# Fitting a nanobody to a DUF2958 protein

A tryptophan on a β-strand offers a broad aromatic surface at this site on a DUF2958 domain-containing protein from Tenacibaculum. Tyrosines, hydrophobic loop residues and several acidic side chains share the site. The binder was a 122-residue nanobody, numbered sequentially along its chain, as was the target. All structures here were computed, and the effects on binding are estimates that no experiment has checked.

Target sequence: MELLTDTLRKRFQEIGRQDNTSDPIVIAKFFNPSGAGTWFATEYYPEDQVFYCYVTGLFEDEWGYTSLIEMKAYKSQFGLGIERDICFQEQRFSKIKEIHGE

Starting nanobody: EVQLQASGGGFVQPGGSLRLSCAASGSTRSLVSVGWFRQAPGKEREFVSAIGLFRDEKSYYADSVKGRFTISRDNSKNTVYLQMNSLRAEDTATYYCAPGFLFLLLNAEDYWGQGTQVTVSS

Folding the sequences together gives this model.
């Protein structure tokens, strides 16, 4: 499936960097259907093909950079890759944490 | 494509130290993080430590190694080091380094190049 659509590229560009807030807008959600991990992406760096994400469901919930190239290359032992939640609507990070129990 | 080569393993007594190196070559521009993993015979591969290489240098450690291991990188960002102090018999394993996001690497068996053996004799 296409992880980064043209619509999302434009939206990430429109919003830009979110350094100046503790409550950024989460633009996209990615997840591993074969195991743990959810990525809530708030920024995208097109020259480097890198997202800035809040990552949950692993060893610790943390902010970090994630390569789109590596996400596209991942294949589980079942042949499944990382997927985009097509039902996800952009929203403030604080709303995500409220739902997530934080 | 990026190529990562782990080295620096060896034999050491309990309480001793080793420094592992993970040298990157090839298309390193897209390398946003490097992680260390280890696998002992008959066990599943487990996360050890990771360091971010893009914009922020955030370090991550498994609970079993916190306070004993330190991850770092050289100025060129082409080599990542794992300083292992206060080594214990349970640290005996083959150590691997790999690019990318930590949990993705736990499931990608074909991705794990040649590792470096660390043996702590007790």
């Amino acid at each position: 499936m296409e992880l980064l659509t043209d619509t999302l590229r434009k939206r990430f560009q429109e919003i830009g960097r979110q350094d100046n807030t503790s409550d950024p807008i989460v633009i996209a959600k990615f997840f591993n259907p074969s195991g743990a991990g959810t990525w809530f992406a708030t920024e995208y760096y097109p020259e480097d093909q890198v997202f800035y994400c809040y990552v949950t469901g692993l060893f610790e919930d943390e902010w970090g950079y994630t390569s789109l190239i590596e996400m596209k290359a991942y294949k589980s032992q079942f042949g499944l890759g990382i997927e985009r939640d097509i039902c996800f609507q952009e929203q403030r990070f604080s709303k995500i944490k409220e739902i997530h129990g934080e | 494509e990026v190529q990562l080569q782990a080295s620096g393993g060896g034999f050491v007594q309990p309480g001793g130290s080793l420094r592992l190196s993970c040298a990157a070559s090839g298309s390193t521009r897209s390398l946003v993080s490097v992680g260390w993993f280890r696998q002992a015979p008959g066990k599943e591969r487990e996360f050890v430590s990771a360091i971010g290489l893009f914009r922020d240098e955030k370090s991550y450690y498994a609970d079993s190694v916190k306070g004993r291991f330190t991850i770092s990188r050289d100025n060129s960002k082409n080599t990542v080091y794992l300083q292992m102090n206060s080594l214990r018999a349970e640290d005996t394993a083959t150590y691997y380094c790999a690019p990318g996001f930590l949990f993705l690497l736990l499931n990608a068996e074909d991705y794990w190049g040649q590792g470096t053996q660390v043996t702590v004799s007790s």

That tryptophan, target Trp39, initially met Phe101, Phe103 and Leu104 of the binder's CDR3 loop. In CDR2, Phe54 and Arg55 lay against target Tyr45 and Tyr65, while Val32 in CDR1 rested on target Val50, Thr66 and Ser67. Each round applied substitutions to the best design so far, called the template, and was compared with it.

## Round 1

R55S, K58R, F101Y and F103K together were predicted to be strongly deleterious. The variant could not be placed reliably on the target. In the template, Arg55 had hydrogen-bonded to target Tyr65, Lys58 had paired with target Glu62, and both phenylalanines had covered target Trp39. Disturbing these together may have been too much.

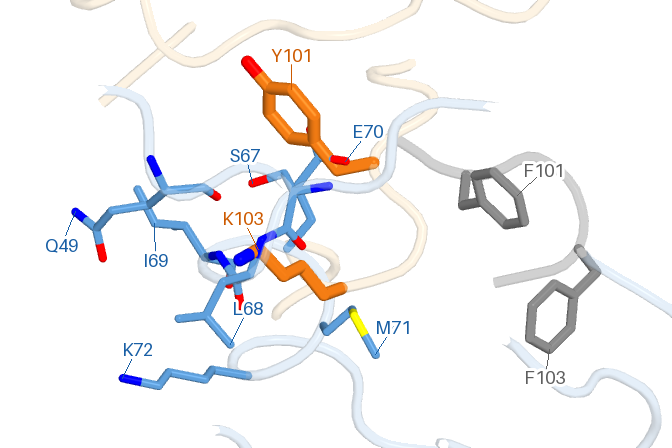
F103K and F101Y laid onto the earlier pose near target Ile69, Glu70 and Met71, with old side chains gray, new ones orange and target residues blue. Only one of the repeated predictions is pictured each time, with dashes for its possible hydrogen bonds; the text follows the consensus of the predictions, so the two can differ.

## Round 2

With F101G and F103P, the nanobody was predicted to bind more weakly. Both positions left target Trp39: Gly101 only grazed target Phe59, and Pro103 settled against target Val55. Neither glycine nor proline can cover an indole as a phenyl ring does, which probably contributed.

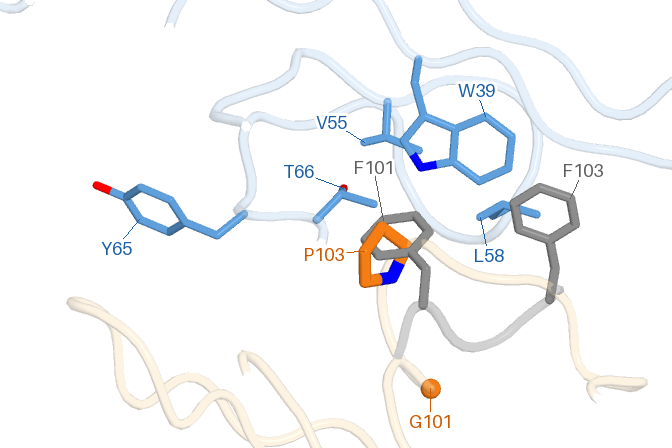
F103P and F101G near target Trp39, Val55 and Leu58, with the old binder laid onto the new pose.

## Round 3

The combination of V32L, R55K, L102F and L104Y was predicted to be very damaging. No dependable binding geometry emerged. The larger side chains may have crowded the places where Val32 had met target Val50, Leu102 target Phe59, and Leu104 target Trp39 and Tyr74. Lysine also lacks the flat guanidinium group that lets arginine lie against tyrosine rings.

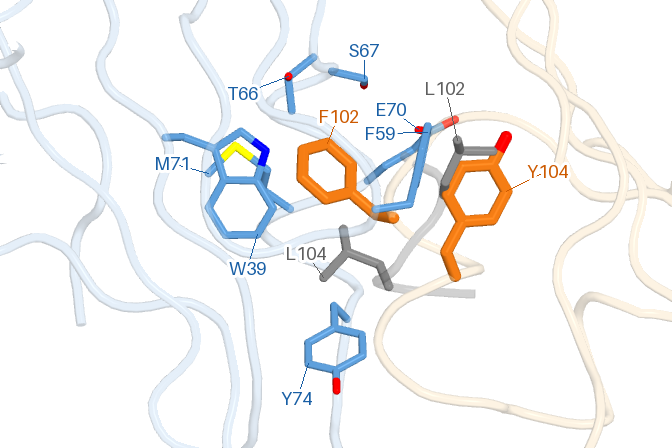
L102F and L104Y laid onto the earlier pose near target Trp39, Phe59 and Tyr74.

## Round 4

V32G, D56N, F103Q and L104I were predicted to be very harmful as a set. Again the binder's placement was uncertain. Glycine removed the side chain that had rested on target Val50, while glutamine and isoleucine altered the surface facing target Trp39. Asp56 had only brushed target Tyr65. No single cause could be identified.

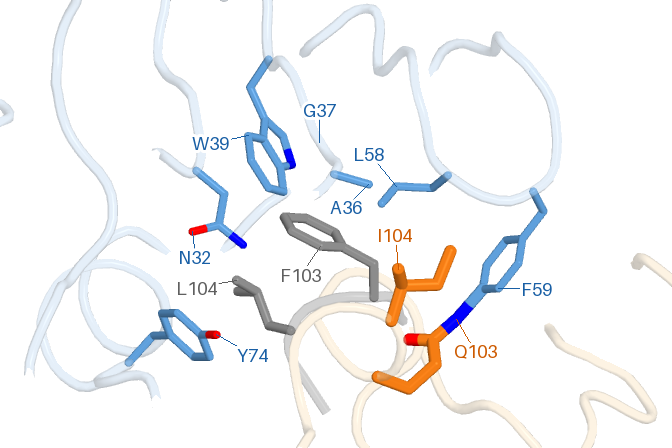
F103Q and L104I near target Trp39, Leu58 and Tyr74.

## Round 5

L102I with F103W was predicted to be neutral, and the template was retained. Leu102 had touched target Phe59, and Phe103 target Trp39 and Leu58, but neither replacement held a lasting contact. Binder Val32 gained target Tyr65, while Leu104 lost target Tyr74. The original contacts at 102 and 103 therefore seemed dispensable in this setting.

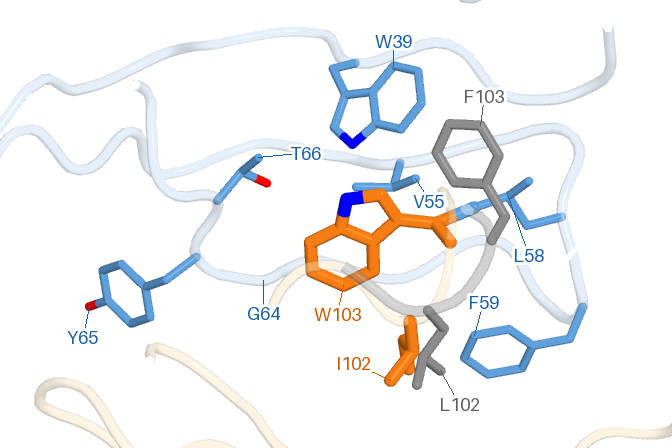
F103W and L102I near target Trp39, Leu58 and Phe59.

## Round 6

V32T, L53V, F103K and N107D were predicted to be beneficial, and all four entered the template. Thr32 kept valine's branched shape and its partners, adding target Tyr65. Lys103 gave up target Trp39 but still lay against Leu58. Val53 made no persistent contact, and Asp107 only skimmed the target loop around Lys75.

Elsewhere, binder Arg29 gained a salt bridge to target Asp48, although Arg55 and Tyr60 lost hydrogen bonds. The extra contacts in CDR1 may have mattered, but no substitution was isolated.

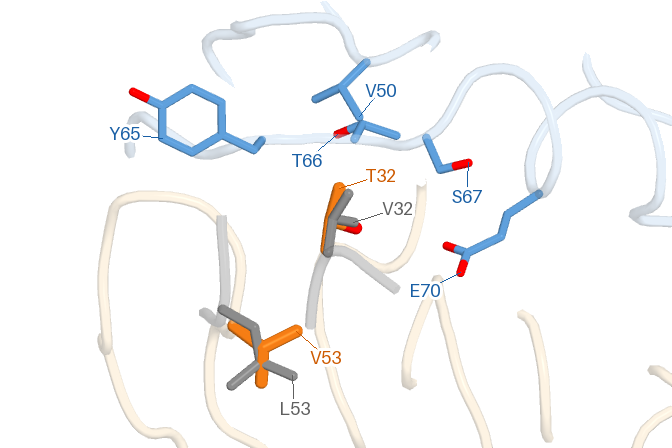
V32T and L53V with target Val50, Tyr65, Thr66 and Ser67.

## Round 7

A variant carrying F54Y, F101L and E109G was predicted to bind more tightly and became the template. Tyr54 preserved the ring's packing, added target Tyr45, and hydrogen-bonded to target Asp48. A hydroxyl plausibly suits this spot, where a hydrophobic patch borders a carboxylate.

Leu101 stayed on target Trp39 but lost phenylalanine's contacts with target Thr66, Glu70 and Met71. Gly109 lay loosely by the target's Lys75 loop, and its substitution removed a negative charge facing an acidic protein.

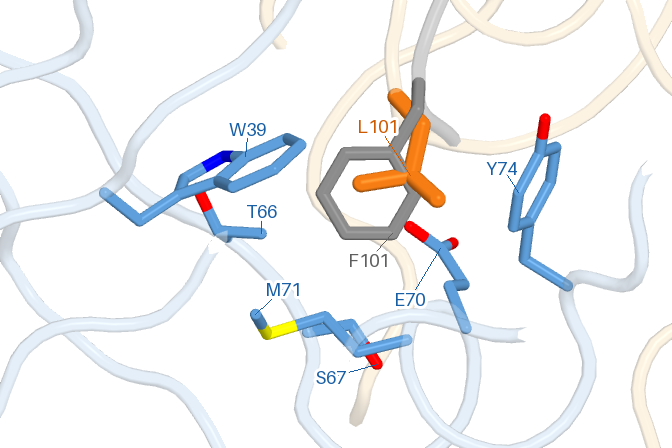
F101L with target Trp39, Thr66, Glu70 and Met71.

## Round 8

L31R and R55L were predicted to be severely damaging. The model gave no trustworthy arrangement of the complex. Leu31 had scarcely reached target Glu70, whereas Arg55 had packed against target Tyr45 and Tyr65 and hydrogen-bonded to Tyr45. Leucine would relieve the repulsion from nearby target Arg17, but could not supply that bond. Either substitution could have been responsible.

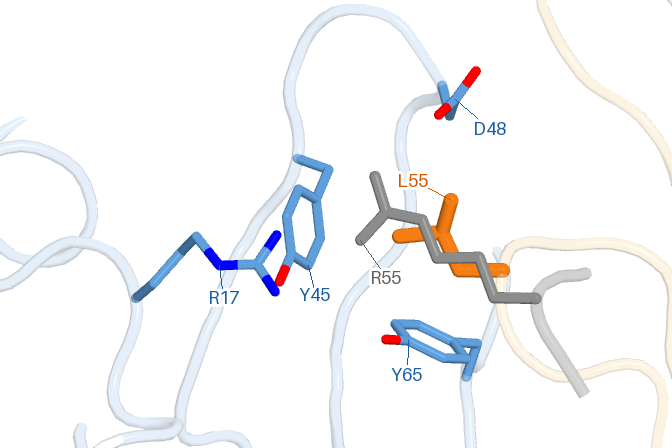
R55L with target Arg17, Tyr45, Asp48 and Tyr65.

## Round 9

Combining S30H, Y54F and D107G was predicted to weaken binding greatly. His30 preserved serine's hydrogen bonds to target Asp48 and Ser67 and added packing on target Gln49. Phe54 lost the hydrogen bond to target Asp48 and the contact with Tyr45, and Gly107 lost a backbone hydrogen bond to target Gln77. Binder Arg55 also lost its bond to target Tyr45. These polar losses suggested a reason, though hardly for so large a drop.

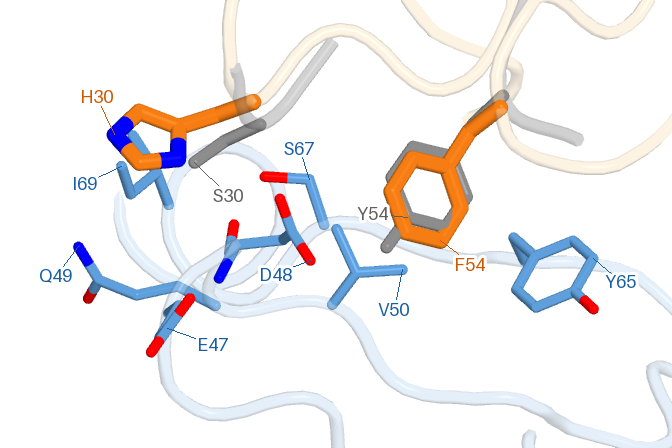
S30H and Y54F with target Asp48, Gln49, Tyr65 and Ile69.

## Round 10

T32V, K103F and D107N, which restored three starting residues, were predicted to be deleterious. Val32 touched the same target residues as threonine, and position 103 had no stable partner in either this model or the template's. Asn107 lacked the backbone hydrogen bond to target Gln77. The contacts explained little, but the result suggested that Round 6 had owed something to these positions.

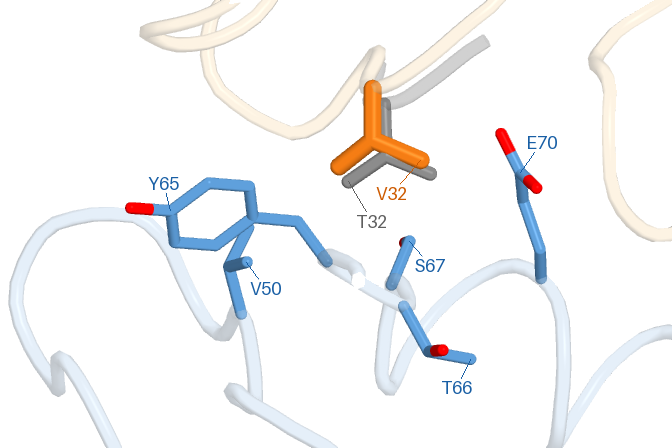
T32V with target Val50, Tyr65, Thr66 and Ser67.

## Round 11

T32L, L104V and A108P were predicted to be highly damaging. The binder shifted on the target. Leu32 lost target Tyr65, Pro108 lost alanine's contact with target Tyr74, and position 104 lacked a steady partner before and after. Binder Arg29 and Ser30 also lost their respective links to target Asp48 and Ser67. As in Round 3, leucine may have been too large for position 32.

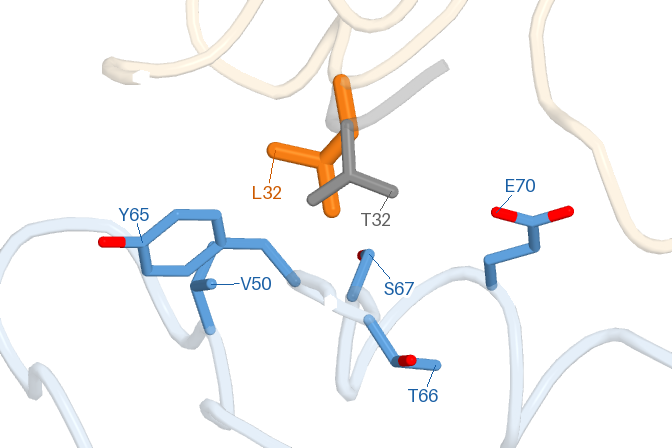
T32L with target Val50, Tyr65, Thr66 and Ser67.

## Round 12

The pair R55F and D107N was predicted to be harmful. Phe55 gave up arginine's hold on target Tyr45 and packed against target Asp48, Val50 and Tyr65, which binder Tyr54 had already been using. Tyr54 in turn lost target Tyr45 and Asp48, suggesting that the two rings competed for one surface. Asn107 again lacked the backbone bond to target Gln77.

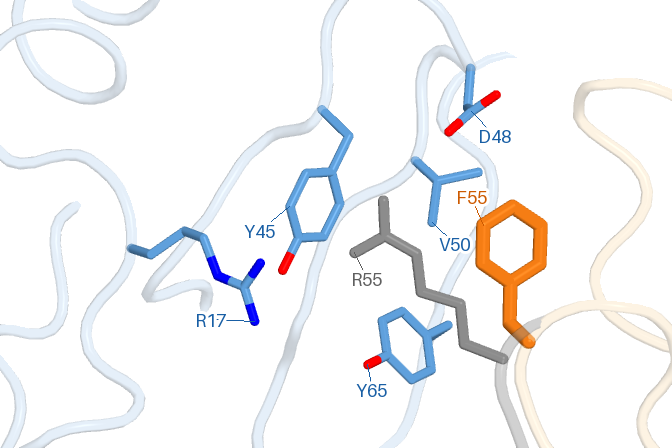
R55F with target Tyr45, Asp48, Val50 and Tyr65.

## Round 13

G52R and D107G were predicted to be advantageous, and both joined the template. Where glycine had made no lasting contact, Arg52 reached the backbone of target Trp63 with a hydrogen bond. Binder Lys58 gained a salt bridge to target Glu60, and Arg29 regained a bond to the backbone of target Glu47, while Arg55 lost its bond to target Tyr45.

Gly107 gave up the bond to target Gln77, so that bond was evidently not essential. Both substitutions made the binder more positive, which may have suited this acidic surface.

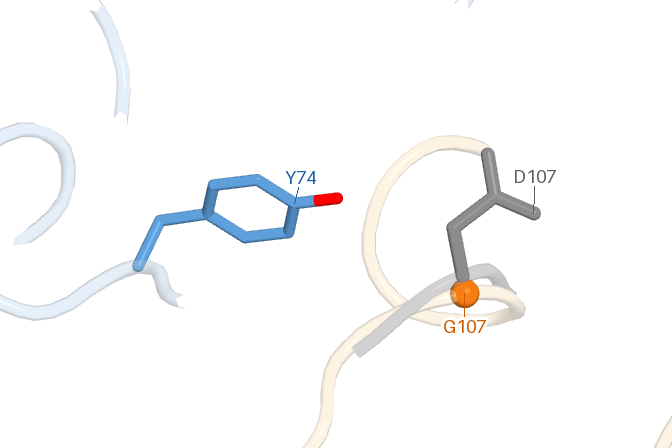
D107G with target Tyr74.

## Round 14

With R29S and A108E, binding was predicted to be weaker. Ser29 was too short to keep arginine's salt bridge to target Asp48 or its bond to the backbone of Glu47. Neighbouring binder Ser30 lost its grip on target Asp48 and Ile69. Glu108 gained a backbone hydrogen bond to target Lys75 and packed on Ser76 and Gln77, apparently without making up for the loosened CDR1.

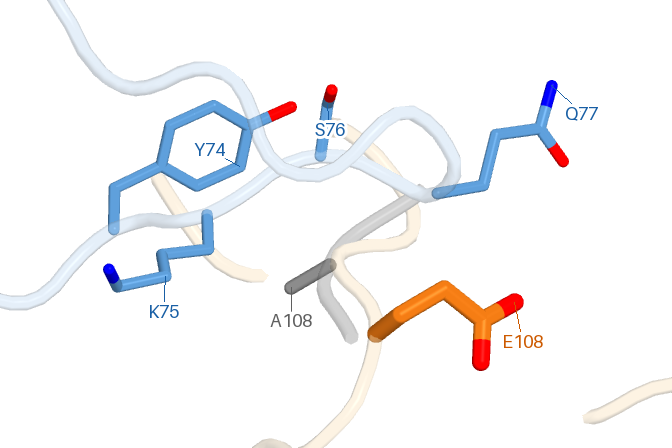
A108E with target Tyr74, Lys75, Ser76 and Gln77.

## Round 15

L31F, R52Y, G100D and L101D were predicted to be markedly deleterious. Tyr52 traded the bond to target Trp63 for packing on Gly64. Asp101 left target Trp39 and Tyr74, bonded to the backbone of target Ser67, and lay against target Glu70, as did Phe31. Asp100 found no regular partner. Adding carboxylates near a glutamate was probably unfavourable, and binder Arg29 and Ser30 also lost their links to target Asp48.

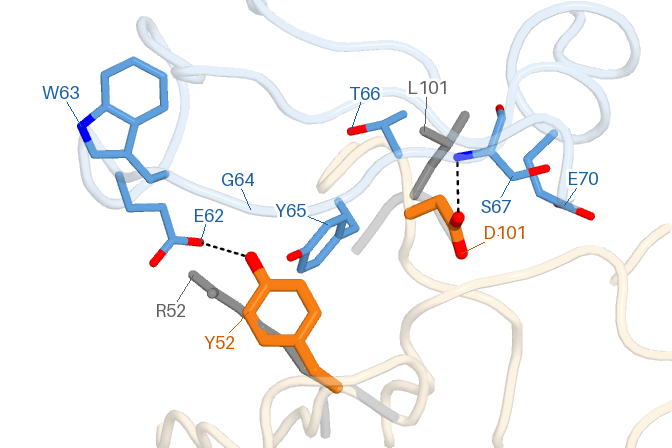
L101D and R52Y with target Trp63, Gly64, Ser67 and Glu70.

## Round 16

L106G and A108E were predicted to be tolerated, leaving the template unchanged. Leu106 had lacked a stable contact, whereas the backbone of Gly106 hydrogen-bonded to target Tyr74. Glu108 packed on target Gln77. Binder Leu102 picked up target Trp39 and Glu70 as Leu101 lost Glu70 and Tyr74. Since A108E was tolerated here, R29S became the likelier cause of the decline in Round 14.

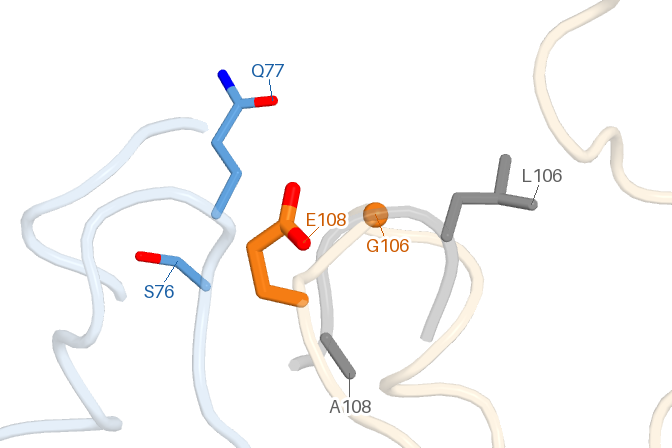
A108E and L106G near target Ser76 and Gln77, with the old binder laid onto the new pose.

## Round 17

S30I, R52L, R55I and L102F were predicted to make the nanobody bind much more weakly. Ile30 still touched target Asp48 but lost serine's hydrogen bonds. Leu52 lost the bond to target Trp63, Ile55 kept target Tyr65 but not Tyr45, and Phe102 stayed on target Phe59. Binder Arg29 also lost its polar contacts. Hydrophobic side chains seemed poor replacements where the target offered backbone groups and carboxylates.

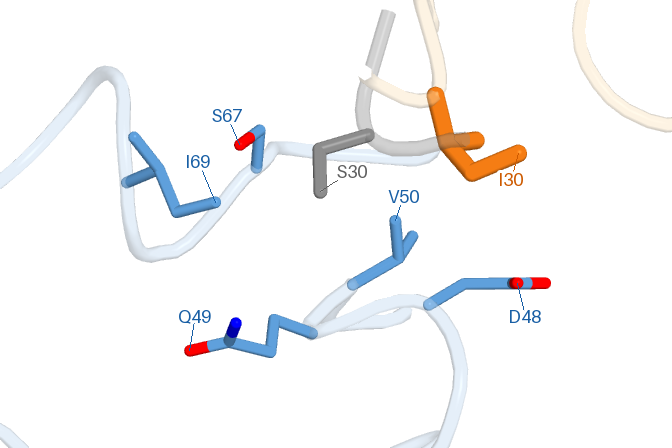
S30I with target Asp48, Ser67 and Ile69.

## Round 18

S33A and L106G were predicted to be harmless but brought no gain, so neither was kept. Position 33 had no consistent target contact either way, and Gly106 only brushed target Tyr74. Binder Leu101 exchanged packing on target Glu70 and Tyr74 for Phe59 and a backbone bond to Glu70. Both substituted side chains appeared peripheral to the interface.

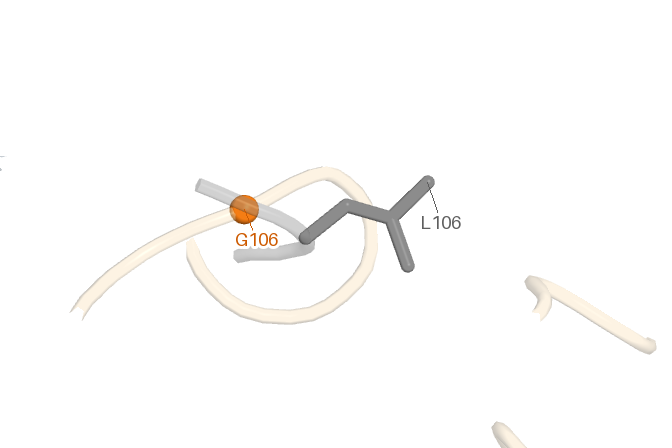
L106G, with no target residue close enough to be drawn.

## The final design

The Round 13 design was the best overall, with a confidently modelled interface and much tighter predicted binding than the start. It carried V32T, G52R, L53V, F54Y, F101L, F103K, N107G and E109G.

Final nanobody: EVQLQASGGGFVQPGGSLRLSCAASGSTRSLTSVGWFRQAPGKEREFVSAIRVYRDEKSYYADSVKGRFTISRDNSKNTVYLQMNSLRAEDTATYYCAPGLLKLLLGAGDYWGQGTQVTVSS

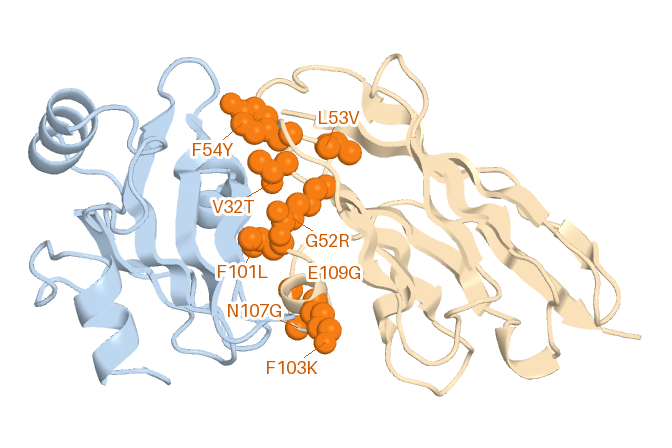
The whole final complex, with the target pale blue, the binder pale orange and side chains that differ from the start as orange spheres.

## What the target wants

Because substitutions came in groups, the preferences at individual positions remain inferences. In CDR1, the predictions favoured Arg29 against target Glu47 and Asp48, a small hydrogen-bonding serine at 30, and a compact, branched threonine at 32 over target Val50 and Tyr65.

In CDR2, they favoured Arg52 reaching the backbone of target Trp63, Tyr54 combining ring packing with a bond to target Asp48, and Lys58 pairing with target Glu60 and Glu62. Arg55 belonged against target Tyr45 and Tyr65 despite nearby target Arg17, since every variant replacing it fared worse.

The hydrophobic patch of target Trp39, Leu58, Phe59 and Tyr74 was served by leucines at binder 101, 102 and 104, the long side chain of Lys103, and framework Phe47 and Tyr60. Large aromatics in CDR3 were not required, and binder positions 33, 106 and 108 had some latitude.

The predictions argued against leucine or glycine at 32, acidic residues at 100 and 101 near target Glu70, and exchanging the polar side chains of CDR1 and CDR2 for hydrophobic ones.